# Mutating a helical minibinder against a Lactobacillus TetR/AcrR regulator

A lysine stands at one end of the binding site on this TetR/AcrR family transcriptional regulator from Lactobacillus, offering a positive charge beside a stretch of largely nonpolar helical surface. A 72-residue minibinder was modelled against that site and mutated, and each variant was compared with the baseline, the best design up to that point. All structures and changes in binding described here came from computation, and none was observed in an experiment.

Target sequence: MKLTKTEEVLVFELSRYSVEKYTVTKFCQKLDINRGAFYRRYSNICDLFTSVLTLQTRRALRSVGNESMDRMFYRMLKKIKENKTFYGNLHRIAKDPPLFYRVLRKEYALAIENYMRPRGPFSVRKVELVANGIYAIIFNWVVDECRHDIRDVYQSIHLLLTHIEQTIRRTE

Starting binder: MSYEYQKKAFDFYFVVALAILGEDSLPPEEALRLAKETLRYVRENPYLSEEEKEEFASDLEEVIERLEKALQ

This is the structural model for those sequences.
């Protein structure tokens, strides 16, 4: 069972309208697999959700050339906005905000660290706090159906990114 | 749903991150004032878990200690 196929099925099933529930049985029917095949890879439906979110986040935050952290994170915000029904449904179905926080903040921190590492020394703890703040901004936006203007959401993220980048210059 | 409770806790994650980064981005006196004010808000916050309060307080106290030493 390939993760990209898993992503395609899940996005297809959860992008059209709001749903309160989505089960392993429903997913297995759509993918044409038995429940045993599902449980060999995933512990529950939320484990599937986090796997797909991790893939999408890594893809959106992948650095291209010498682009800034701002371009990386803005691209991620655009993808979230474009797929707000999908992201809203994942949060609604899981009903476990800490679950996505624990996984996604690590992906944000990794992206920031990968940007900063060739540019100078950095504080792992300060990067973690920035990643926590970025997740918090995005979570609040997603659960409000991405109602706020993307530029205002980005302004808050930009502030954090500017400050963490300044820590490189300060240590000089 | 626990969304509203979690949203209020998450608002402080942004605030704490900015206060700690203030050590690196603001004049020392302003950074110190911000860190001290933020520490008070963390300790008084009803939406943060006790573990979160302890972790954020520890982070802010380290920043405050460094800034006070630098301003001697």
């Amino acid at each position: 069972m390939k993760l990209t196929k898993t992503e395609e099925v899940l996005v297809f099933e959860l992008s059209r309208y709001s749903v309160e529930k989505y089960t392993v049985t429903k997913f297995c029917q759509k993918l044409d697999i038995n429940r045993g095949a599902f449980y060999r890879r995933y512990s529950n439906i939320c484990d599937l959700f986090t796997s797909v979110l991790t893939l999408q986040t890594r893809r959106a935050l992948r650095s291209v050339g010498n682009e800034s952290m701002d371009r990386m994170f803005y691209r991620m915000l655009k993808k979230i906005k474009e797929n707000k029904t999908f992201y809203g449904n994942l949060h609604r179905i899981a009903k476990d905000p800490p679950l996505f926080y624990r996984v996604l903040r690590k992906e944000y921190a990794l992206a920031i660290e990968n940007y900063m590492r060739p540019r100078g020394p950095f504080s792992v703890r300060k990067v973690e706090l920035v990643a926590n703040g970025i997740y918090a901004i995005i979570f609040n936006w997603v659960v409000d159906e991405c109602r706020h203007d993307i530029r205002d959401v980005y302004q808050s993220i930009h502030l954090l990114l500017t400050h963490i980048e300044q820590t490189i210059r300060r240590t000089e | 749903m626990s969304y509203e409770y979690q949203k209020k806790a998450f608002d402080f994650y942004f605030v704490v991150a900015l206060a700690i980064l203030g050590e690196d981005s603001l004049p020392p006196e302003e950074a110190l004032r911000l860190a001290k004010e933020t520490l008070r808000y963390v300790r008084e916050n009803p939406y943060l878990s006790e573990e979160e309060k302890e972790e954020f307080a520890s982070d802010l106290e380290e920043v405050i200690e460094r800034l006070e030493k630098a301003l001697q």

Below, residues numbered up to 72 are the binder's, and higher numbers are the target's. The binder's first helix made most of the contacts, running from Y3 near target H91 to D24, which paired with that lysine, K126. The third helix met target R125 and L129.

## S2A, F14I and E23L

Binder S2, in a loop, had no steady target contact. F14 packed against target I137, S156 and L160, and E23 formed a salt bridge with K126. Predicted binding was greatly reduced, and the variant was discarded. The complex could not be modelled with confidence, so no new contacts could be read. Losing the central ring or the charge pair could each have contributed.

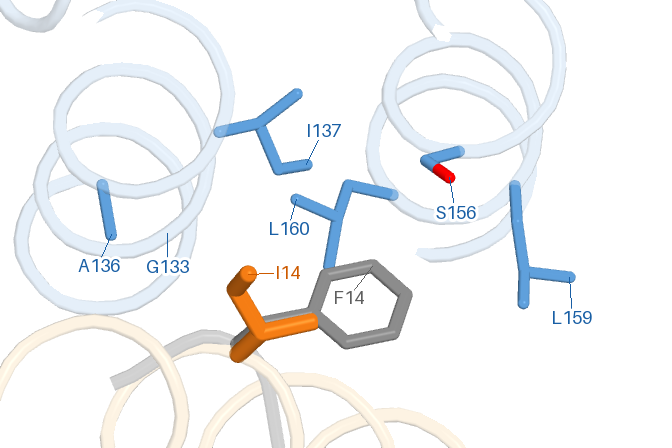
F14I near target I137, S156 and L160, with the old side chain in gray, the new one in orange and target residues in blue. Each close-up shows one of several predicted models, with close polar atoms joined by dashes; the discussion ignores those that don't recur across predictions.

## L18I

L18, on the first helix, rested against target L159 and L160. Isoleucine left predicted binding essentially unchanged, and leucine was retained. I18 touched the same leucines, suggesting that this greasy patch accepted either branching pattern.

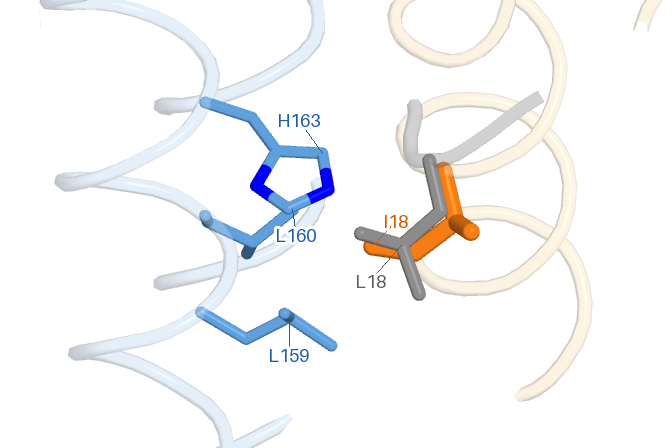
L18I beside target L159, L160 and H163.

## F10L and E55A

The F10 ring lay against target Y101, Y135, A136 and F139, while E55 on the third helix only grazed R125. This variant scored far below the baseline and was dropped. L10 no longer reached Y101, A55 had no steady contact, and binder I20 and E23 both lost touch with K126. Contacts thus thinned at both ends of the site, but neither mutation could be blamed alone.

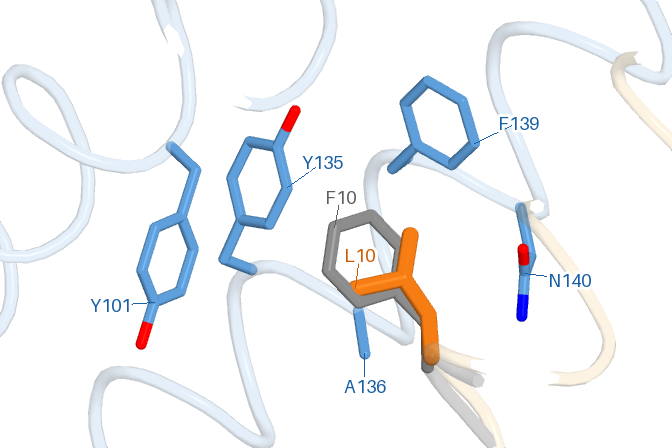
F10L among target Y101, Y135, A136 and F139.

## F10N, F14Y and S25A

These mutations replaced F10 among the target's aromatic residues, F14 against I137, S156 and L160, and S25 beside H163. Predicted binding improved, and all three entered the baseline.

N10 gave up the aromatic neighbours, stayed against A136 and formed a hydrogen bond with target N140. Y14 preserved the ring's packing and added a hydrogen bond to the backbone of S156. A25 still touched H163, and binder Y13 gained contact with A136. Well-placed hydrogen bonds plausibly explained the gain, although no variant isolated any of these mutations.

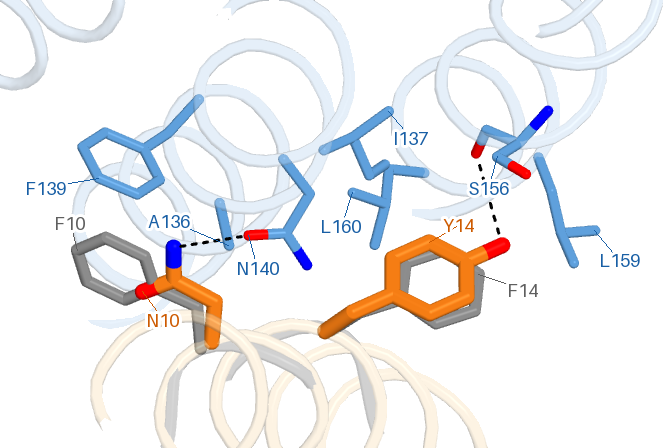
F14Y and F10N with target A136, I137, N140, S156 and L160.

## Y14T and E55Y

Y14 both packed on the target and bonded to its S156 backbone, whereas E55 merely brushed R125. The pair sharply reduced predicted binding and was rejected.

T14 bonded to the backbone of G133 and still touched I137 and L160, but lost S156. Y55 packed against R125 and hydrogen-bonded to it. Elsewhere L18 gained H163, while the links from Y3 to the R92 backbone, E23 to K126 and F56 to L129 disappeared. Threonine may have been too small to replace the ring, though Y55 could also have disturbed the fit.

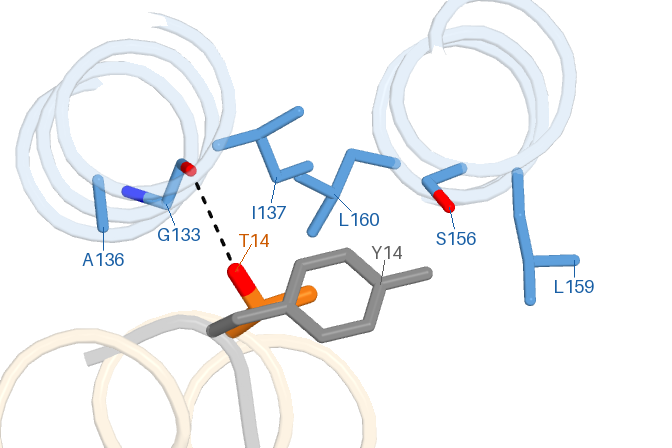
Y14T near target G133, I137, S156 and L160.

## D59Y

D59, on the third helix, formed a salt bridge with target R125. With tyrosine there, the design scored about level with the baseline, which kept D59. Y59 lay against R125 and L129, and binder E62 took over the salt bridge. N10 added packing on N140, but Q6 lost P97, E23 lost K126 and F56 lost L129. The gains and losses appeared to cancel.

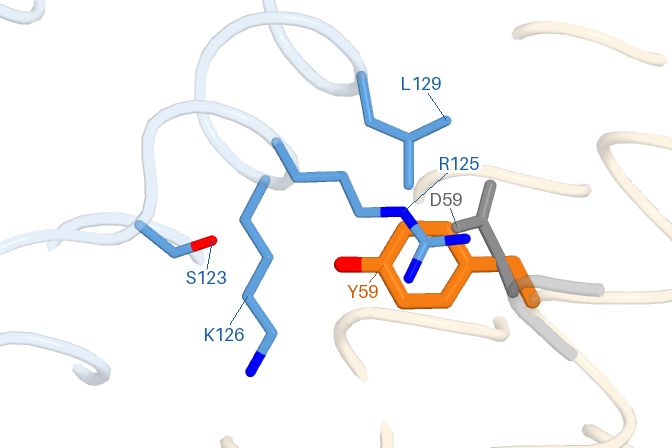
D59Y beside target R125, K126 and L129.

## I20V

In the baseline, I20 on the first helix packed against target L129. Shortening it to valine improved predicted binding, and V20 was carried forward. The new side chain touched K126 as well as L129. A smaller nonpolar group may have settled more comfortably between the leucine and the hydrocarbon stem of the lysine.

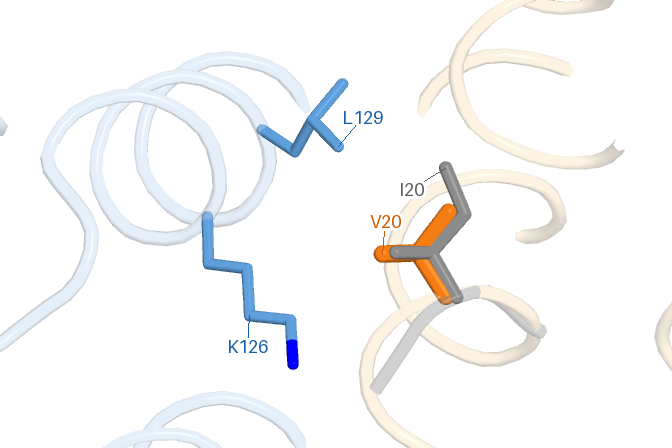
I20V with target K126 and L129.

## A9R and F12A

Neither A9 nor F12, both on the first helix, made steady contact with the target. The variant scored above the baseline and replaced it. R9 and A12 did not engage the target either, so contacts did not explain the result. An effect on the binder itself was possible, since arginine and alanine both suit helices.

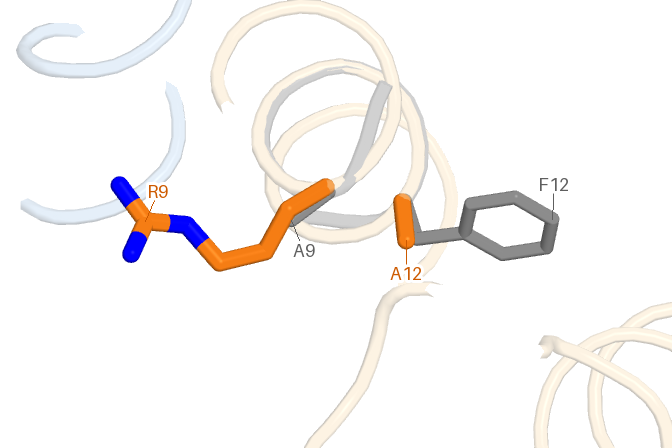
A9R and F12A, with no target residue close enough to be drawn.

## V20D

V20 sat against target K126 and L129. Predicted binding was reduced with aspartate, and valine stayed. D20 formed a salt bridge with R125 and still touched L129, but no longer packed on K126. Binder R66 came close to the like-charged R125, and Y13 lost Y101 and A136. The new ion pair apparently did not repay the cost of placing a charge on a nonpolar patch.

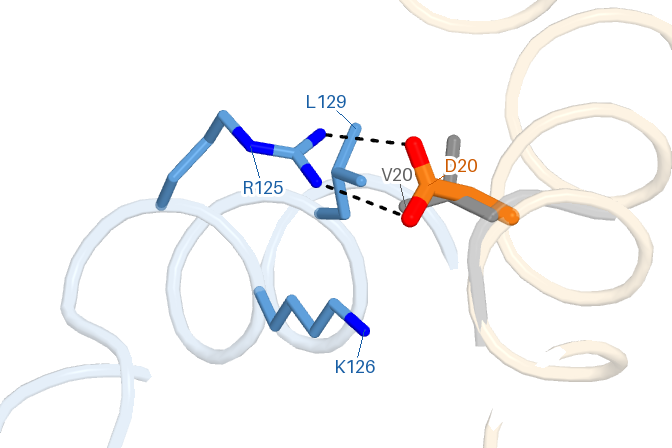
V20D near target R125, K126 and L129.

## V16I

V16, on the first helix, made only marginal contact with target L129. The variant showed no clear change in predicted binding and was not adopted. I16 had no steady contact, and Y13 lost its hydrogen bond to Y101. Position 16 seemed too peripheral for an extra carbon to matter.

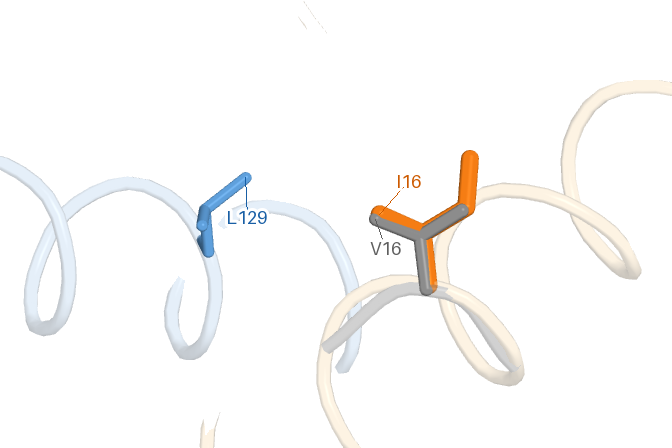
V16I with target L129.

## Y14M, A17Y and E55Y

Y14 occupied the patch at target I137, S156 and L160, A17 lay against L129, and E55 skimmed R125. Together the mutations scored far below the baseline and were set aside. No reliable bound arrangement emerged. Methionine lacks tyrosine's ring and hydroxyl, and a ring at position 17 may have crowded the target, but these effects could not be separated from that of Y55.

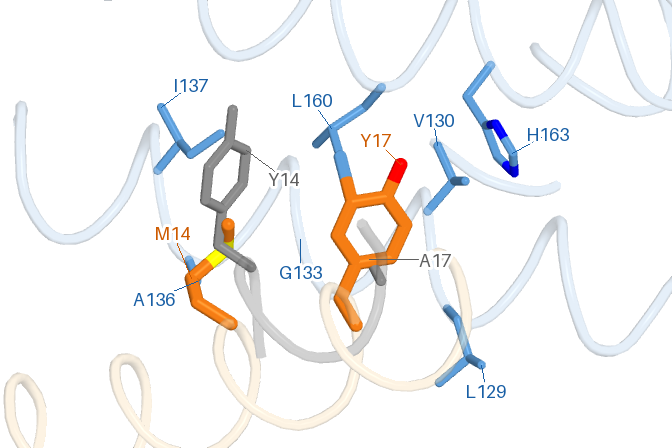
Y14M and A17Y near target L129, G133, I137 and L160.

## V20Q

This mutation again replaced the valine lying against target K126 and L129. Glutamine reduced predicted binding, so the baseline stood. Q20 touched only L129, and Y13 lost Y101 and N132. As with aspartate, K7 gained packing on D144 without rescuing the design. Taken with the isoleucine and aspartate results, this suggested a preference for a side chain both small and nonpolar.

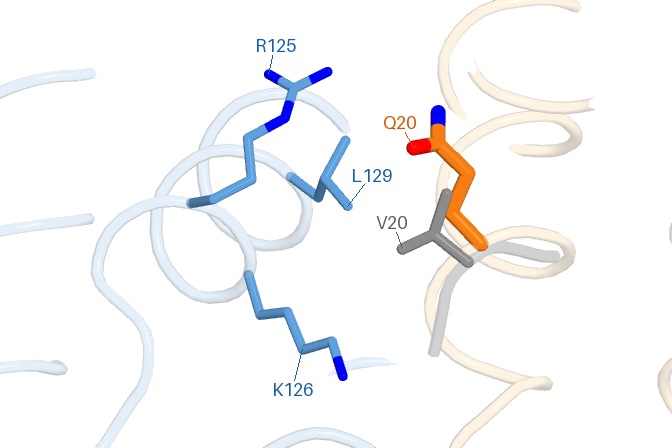
V20Q beside target R125, K126 and L129.

## K7N, E23Q and D24Q

K7 formed a salt bridge with target D144, packed on N140 and V143, and made a backbone hydrogen bond to N140. E23 and D24 both paired with K126, and D24 also touched T167. Predicted binding fell steeply, and the charged residues were kept. The model found no dependable placement for this variant. Neutral amides cannot form salt bridges, so the helix probably lost electrostatic support at both ends at once.

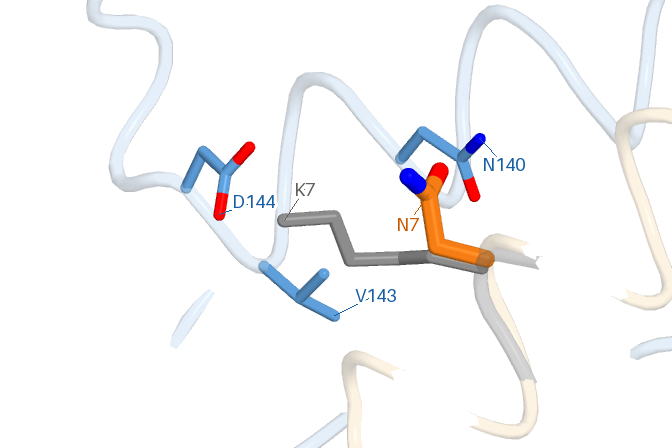
K7N near target N140, V143 and D144, with the variant laid onto the earlier design's pose.

## N10Y and L21V

N10 touched target A136 and bonded to N140, while L21 nestled among K126, V130, H163 and I164. Predicted binding was about the same, and neither mutation was kept.

Y10 packed on Y135, A136 and F139 without the N140 bond, and V21 reached only H163 and I164. K7 also lost its bond to N140, and Y13 lost its bond to Y101 and its packing on A136. Renewed aromatic packing may have offset these losses.

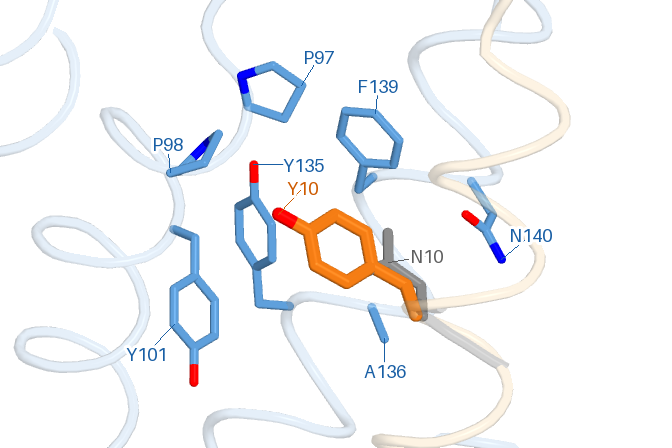
N10Y among target Y135, A136, F139 and N140.

## A17W and L21S

A17 faced target L129, and L21 filled the space by K126, V130, H163 and I164 one helical turn away. Predicted binding was greatly reduced, and the baseline was retained. The modelled complex was too uncertain to assign contacts. Tryptophan may have been too bulky, serine may have left nonpolar surface uncovered, or both.

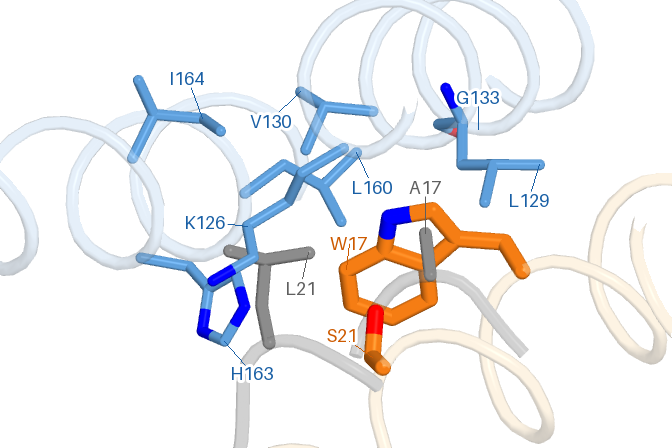
A17W and L21S near target L129, V130, H163 and I164.

## The final design

The best design carried A9R, F10N, F12A, F14Y, I20V and S25A. It scored far above the starting binder, and its interface was predicted with confidence.

Final binder: MSYEYQKKRNDAYYVVALAVLGEDALPPEEALRLAKETLRYVRENPYLSEEEKEEFASDLEEVIERLEKALQ

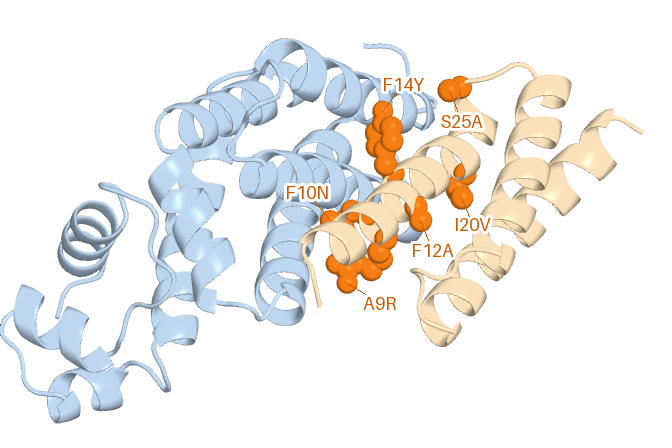
The whole final complex, with the target in pale blue, the binder in pale orange and the side chains that differ from the start as orange spheres.

## What the target wants from a binder

The predictions favored a helix with a mostly nonpolar middle and charged ends. At the center, they favored tyrosine at binder position 14, covering target I137 and L160 and bonding to the S156 backbone. Every variant without a ring there fared much worse, although each carried other mutations. Leucine or isoleucine suited position 18 against L159 and L160. Position 21 appeared to need a nonpolar side chain near H163 and I164. The clearest preference was for valine at position 20, against K126 and L129.

Polar contacts flanked this core in the best model. Y3 bonded to the target's H91 and R92 backbone, N10 and D11 to N140, and Y13 to Y101, although a ring also seemed acceptable at position 10. The predictions favored keeping K7 opposite D144 and acidic residues at positions 23 and 24 opposite K126. Positions 16 and 59 tolerated the changes tried.

The predictions argued against aspartate or glutamine at position 20 and, less directly, against large rings in place of A17 or neutralizing both ends of the helix together.